User: What surface does this minibinder cover on its target, a ferredoxin from the Patescibacteria group?

Target: MAKSKVITGETVELKIEIDQETCIGCGTCSVIAPDSFELDKNFKSCLKSPIKDNKKTILEAAQSCAVDAIKVIDNRSGKQLWPES

Starting binder: SQELKEAFRKLIRESFEGMKKEIEEAEKIMDETGASPEARETLKMLKMMYSIEREELLAQGENAESVAEFIKINQKVGEFKDFLFKNLDKALNQ

Computed backbone of the complex, before any changes:
Amino acid sequence: MAKSKVITGETVELKIEIDQETCIGCGTCSVIAPDSFELDKNFKSCLKSPIKDNKKTILEAAQSCAVDAIKVIDNRSGKQLWPES
Amino acid sequence: SQELKEAFRKLIRESFEGMKKEIEEAEKIMDETGASPEARETLKMLKMMYSIEREELLAQGENAESVAEFIKINQKVGEFKDFLFKNLDKALNQ
């Protein structure tokens, strides 16, 4: 059974999922949203606790990921905001 | 902003420092376990590629002026890092 490592976290507004298998470890997310993302010891994107950047900034960080490893979901509606379906 | 540019440049430098540490750990493991000639040759090739990529991408980071440029550079850094780590792991299993 193939199972990717997925990091999850939430704010009031958002659910955020990071597929660490897909992540190439470029670190762009941690520069754009430094109060929400960091690189772990394996140089993969992970989430800070608590997640403190606002919705716009978190979306910008996810959108900057060239490999689309970061999924952002609206907690209220359940709609996936990024990547767009 | 100048702060954002410096944050990107710092990230590029830290990425290569992390790669350097992983190369050093792989070499240490090979020395301790007695790696095959094939594994040693792979490590030699990866060290050469590391030196070339580091020089090139650090220079690109110093010359970049826009967020878009830095994102492209970081994609290249991430792609090389992913390649390097996978091949270090492969060499340790030869």

Advisor: It covers a largely nonpolar patch: the target's I24 to G27 loop, the adjoining helix with T28 and V31, and nearby F43 and A66. Binder helix 1 supplies F8 and L11, while helix 3 supplies N74, Q75, K81, D82 and F85. All structures and binding outcomes here are computed, not measured. Each trial is compared with the parent, the best design so far.

User: In which direction do L11S and E79H shift affinity?

Advisor: Neither; predicted affinity is about unchanged, so the parent stays. On helix 1, serine only grazes target G27 and V31, which leucine covered. On helix 3, histidine rests against target I24, which glutamate scarcely reached. The loss and gain may cancel.

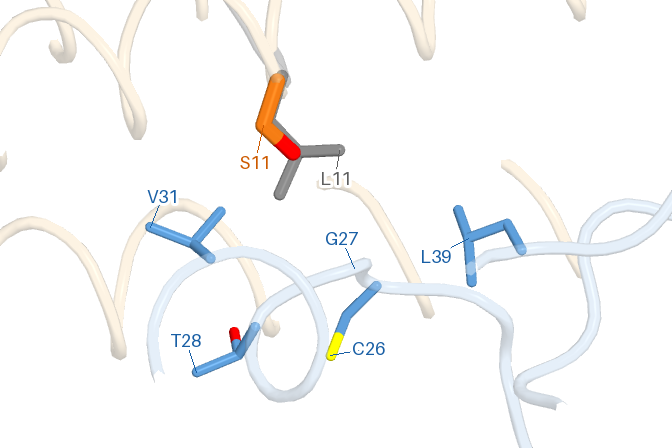
L11S near target G27 and V31, with the old side chain gray, the new one orange and target residues blue. Only one of the repeated predictions is pictured each time, with dashes for its possible hydrogen bonds; the text follows the consensus of the predictions, so the two can differ.

User: What's the binding verdict on F8Y with I71G?

Advisor: Unfavorable: much weaker predicted binding. In the parent, F8 lies against target T28 and V31, and I71 skims target T28 and S64. The variant has no reliable pose. A hydroxyl may suit that patch poorly, or glycine may loosen helix 3.

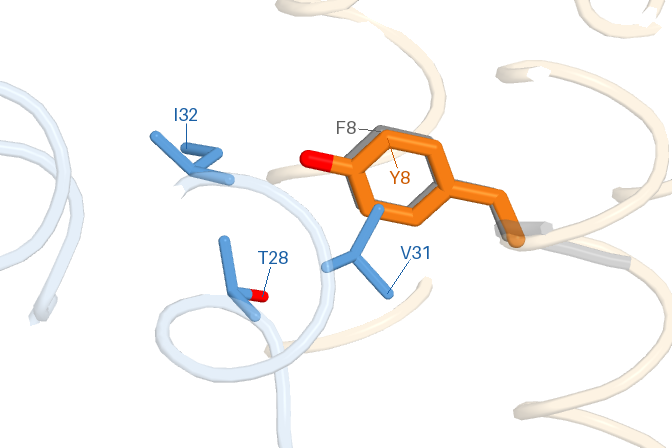
F8Y overlaid on the parent's pose, near target T28, V31 and I32.

User: Would L11Q with K81M bind better or worse than the parent?

Advisor: Far better, as modelled, and both substitutions carry forward. Glutamine keeps leucine's contacts with target G27 and V31. Methionine replaces lysine's hydrogen bond to the target G25 backbone with packing there, and still meets target F43. Removing a charge from a nonpolar surface plausibly helps, though neither substitution is tested alone.

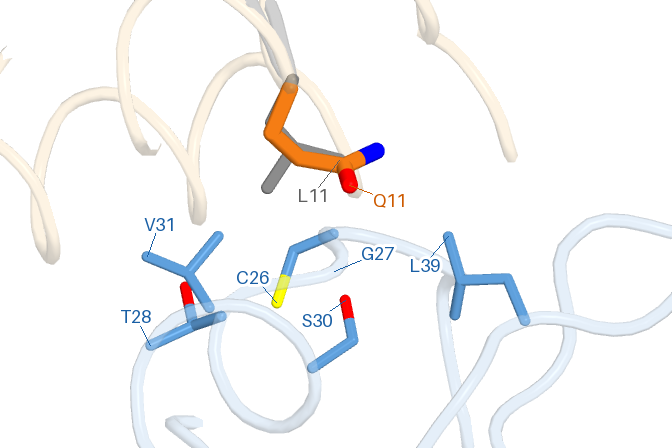
L11Q beside target G27, S30 and V31.

User: Would a variant with I12M, A68L and E79F be preferred over the parent?

Advisor: Yes, it is predicted to bind better and becomes the parent. Where glutamate only brushed target I24, phenylalanine spans target I24, A66 and V67, a natural match for a hydrophobic ring. Binder positions 12 and 68 make no lasting target contact before or after, but could contribute indirectly. Binder I71 and N74 also gain packing against target T28 and C26 respectively, and binder Q75 gains a hydrogen bond to the target S64 backbone.

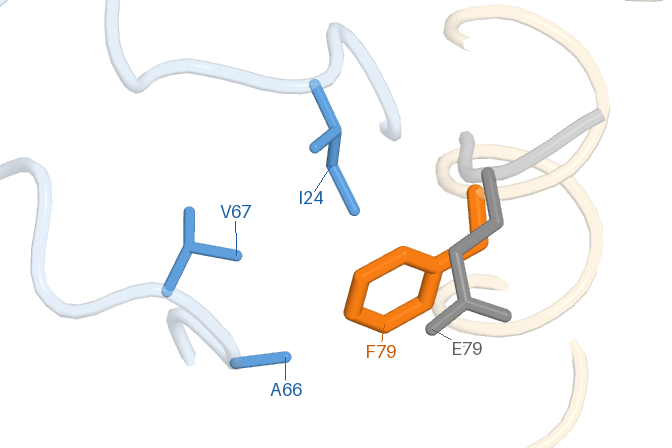
E79F beside target I24, A66 and V67.

User: Is complex formation favored or disfavored by F79I, D82N and F85Y?

Advisor: Strongly disfavored in the prediction, with no dependable pose. These helix 3 substitutions alter the ring over target I24, A66 and V67, the aspartate against target I24, and a light contact with target N42 and F43. Isoleucine may lack the ring's reach, but the cause is unresolved.

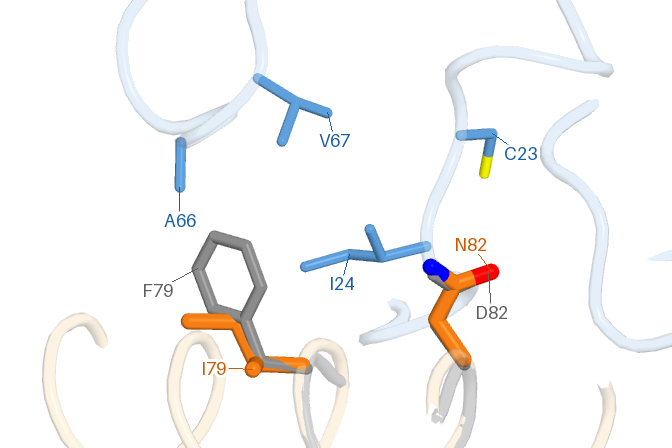
F79I and D82N overlaid on the parent's pose, near target I24, A66 and V67.

User: Which way do S15M and M81L move affinity?

Advisor: Sharply downward, by prediction, and the variant cannot be placed with confidence. The parent's S15 lightly touches target G25, C26 and F43, while its M81 lies against G25 and F43 too. Methionine may crowd the serine's space, and branched leucine may fit less well than flexible M81.

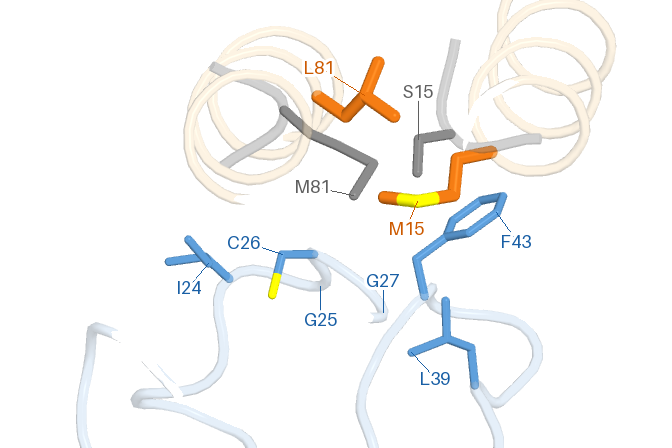
S15M and M81L near target G25, C26 and F43.

User: What's the verdict on Q11N, Q75N and F85K?

Advisor: Unfavorable: computed binding is far weaker. Binder N11 retains target G27 and V31 and adds a hydrogen bond to the target C26 backbone. Binder N75 keeps target A66 but loses the S64 backbone bond, perhaps because it is shorter. Lysine gives up phenylalanine's faint contact with target N42 and F43. Binder I71 also leaves target T28 and I32, and binder M81 leaves target G25.

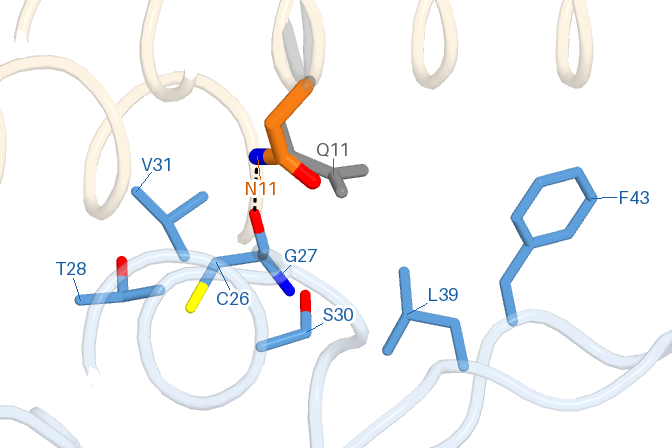
Q11N beside target C26, G27 and V31.

User: Would S15M with G78N bind better or worse?

Advisor: Far worse than the parent, as predicted, and no trustworthy pose emerges. Binder G78 just touches target I24 and C26, and binder S15 borders the same loop. Small residues may be what lets both helices approach it closely.

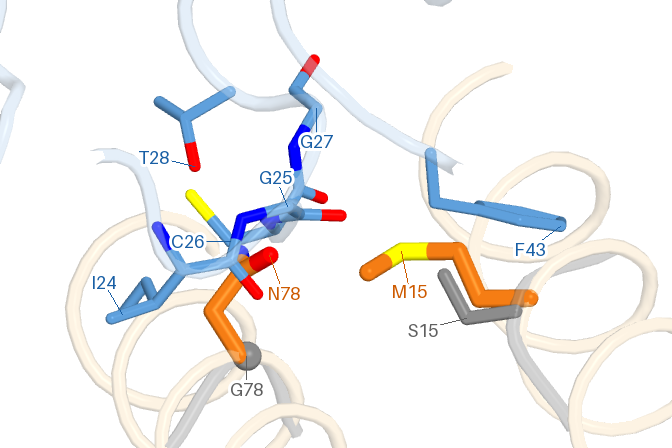
G78N and S15M overlaid on the parent's pose, near target I24, G25 and C26.

User: Would Q11L with F79Y be preferred?

Advisor: No, the parent is expected to bind better. Leucine meets target G27 and V31 just as glutamine does. Tyrosine keeps target I24 and V67 but loses A66, perhaps because its hydroxyl repositions the ring. Binder I71 also loses target I32, and binder Q75 its bond to target S64. Either substitution could be responsible.

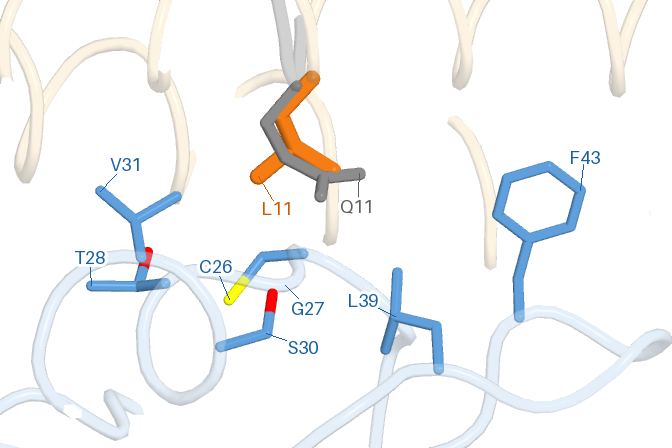
Q11L beside target G27, S30 and V31.

User: Do E14H and F70L favor or disfavor the complex?

Advisor: They favor it in the prediction, and this variant becomes the parent. On helix 1, histidine settles against target F43, which glutamate hardly touched; a ring plausibly suits that aromatic neighbor better than a carboxylate. Binder position 70 has no persistent target contact with either residue, so its share is unclear. The gain comes despite binder I71 losing target I32.

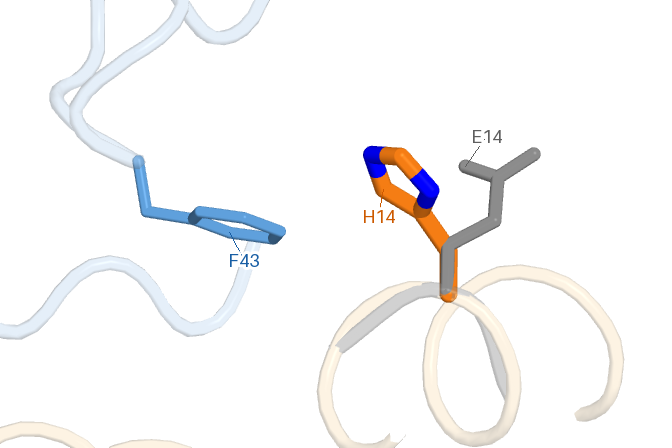
E14H beside target F43.

User: In which direction do F8Y, G18M and G78L shift affinity?

Advisor: Downward; predicted affinity drops greatly, and the binder sits differently. Its residue 8 leaves target T28, V31 and I32 for I24 and C26, hydrogen bonding to the I24 backbone. Binder residue 18 moves from near target F43 onto S64. Binder L78 meets target G27, T28 and V31, whereas glycine skirted I24 and C26. Bulk in place of the glycines may prevent the earlier fit.

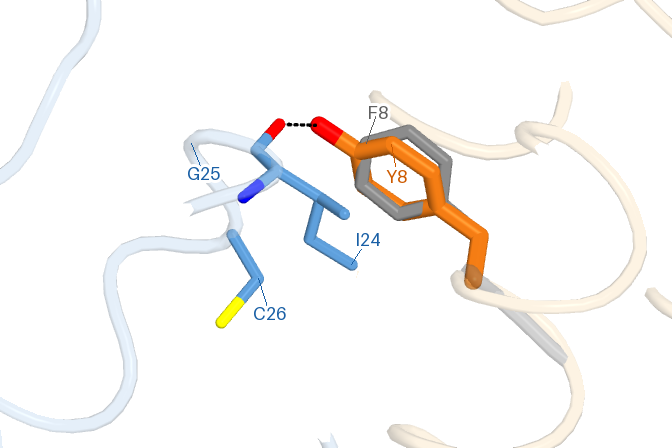
F8Y near target I24, G25 and C26, with the parent overlaid on the new pose.

User: What's the binding verdict on S15L, L68K and Q75K?

Advisor: Unfavorable: modelled binding is much weaker, with a shifted pose. Leucine presses on target C26, which serine only grazed. Binder K75 hydrogen bonds to the backbone of target Q63 instead of S64, while resting on S64 and A66. Binder position 68 still makes no steady contact. Despite gains elsewhere, binder F8, Q11 and H14 lose target T28, G27 and F43 respectively, suggesting that leucine displaces helix 1.

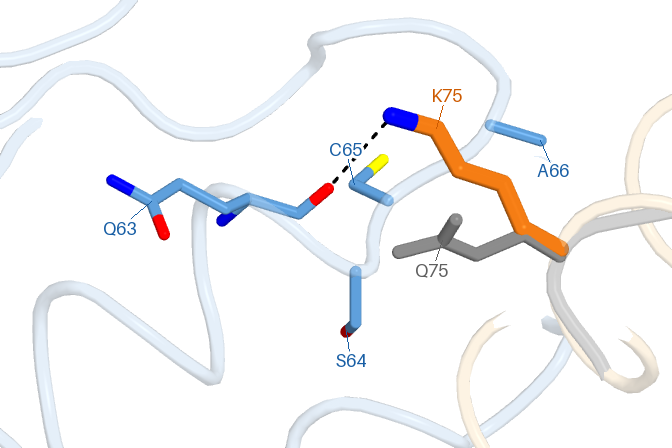
Q75K near target Q63, S64 and A66, with the parent overlaid on the new pose.

User: Would G78T with F79L bind better or worse than the parent?

Advisor: Much worse, by prediction, with no reliable placement. Threonine adds a branched side chain where glycine approaches target I24 and C26. Leucine stays hydrophobic but may cover target I24, A66 and V67 less fully than phenylalanine.

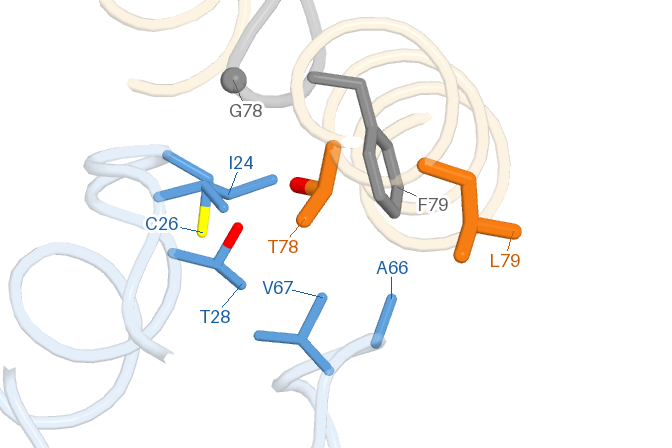
G78T and F79L near target I24, C26, A66 and V67.

User: Would Q11Y with S15I be preferred?

Advisor: No, the parent's computed binding is far better, and the variant's pose is uncertain. Tyrosine may be too bulky for glutamine's place against target G27 and V31, and isoleucine may overfill serine's space beside target C26 and F43.

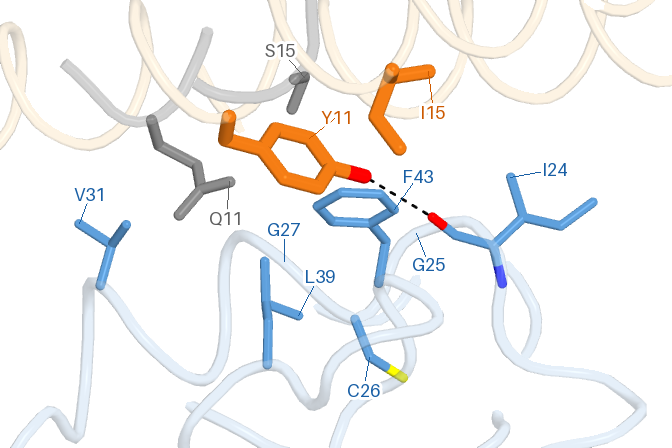
Q11Y and S15I near target C26, G27, V31 and F43.

User: Is complex formation favored or disfavored by F8L and G78L?

Advisor: Heavily disfavored, as modelled, with no convincing pose. Leucine offers less surface than binder F8 for target T28, V31 and I32, yet demands much more room than binder G78 beside target I24 and C26. Either mismatch could matter.

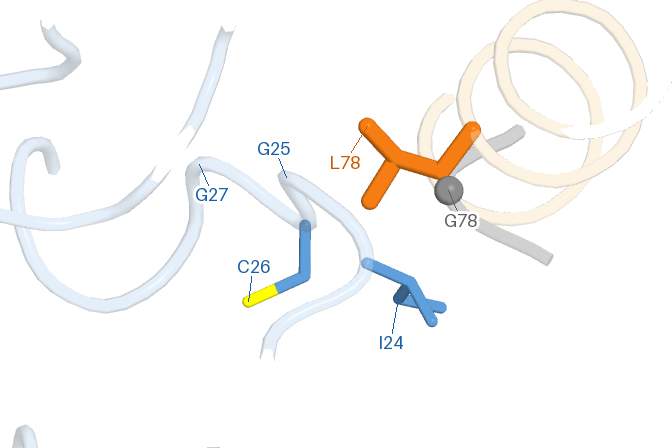
G78L near target I24, G25, C26 and G27.

User: Which way do F8P, H14N and S15Y move affinity?

Advisor: Steeply downward, in the prediction. Proline, which tends to disrupt helices, keeps target V31 but loses T28 and I32. Asparagine only skims target F43, where histidine packed. Tyrosine reaches beyond serine's light contacts, lying against target G25 and F43 and hydrogen bonding to the I24 backbone. However, binder Q11 loses target V31, and binder N74 loses its hydrogen bonds to target C26 and T28. The new contacts apparently cannot repay those losses.

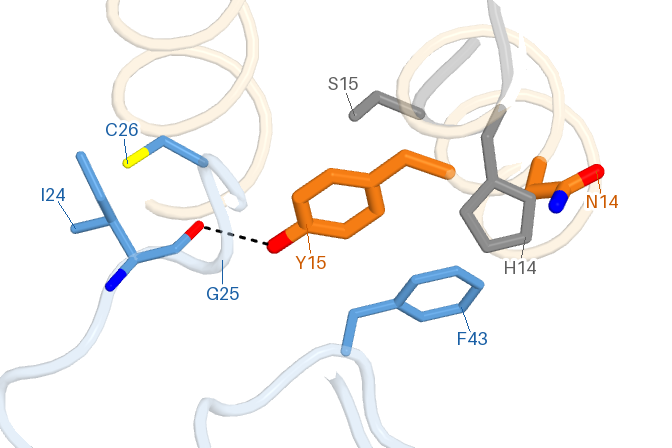
S15Y and H14N near target I24, G25 and F43.

User: Which design is best overall?

Advisor: The trial 10 design, carrying L11Q, I12M, E14H, A68L, F70L, E79F and K81M. It is predicted to bind far better than the start, with a confidently modelled interface.

Final binder: SQELKEAFRKQMRHSFEGMKKEIEEAEKIMDETGASPEARETLKMLKMMYSIEREELLAQGENAESVLELIKINQKVGFFMDFLFKNLDKALNQ

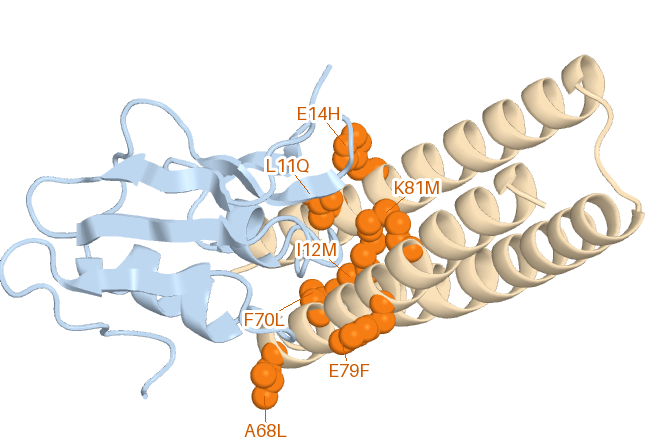
The whole final complex, with the target pale blue, the binder pale orange and side chains that differ from the start as orange spheres.

User: What does this target want from a binder?

Advisor: The predictions favor rings at three binder positions: F8 on target T28, V31 and I32; F79 on target I24, A66 and V67; and H14 on target F43. They also favor uncharged, flexible side chains, with binder M81 against target G25 and F43, and binder Q11 against target G27 and V31.

Amides supply the hydrogen bonds, from binder N74 to target T28 and the C26 backbone, and from binder Q75 to the target S64 backbone. Binder L4, I71, D82 and F85 complete the interface on target V31, T28, I24 and F43 respectively.

The predictions argue against enlarging binder S15 or G78 beside the target loop, or replacing binder F8, Q75 or F79. Because substitutions always come in groups, these preferences are inferences. Together they point to a binder that covers the nonpolar patches and stays small where the target's loop comes close.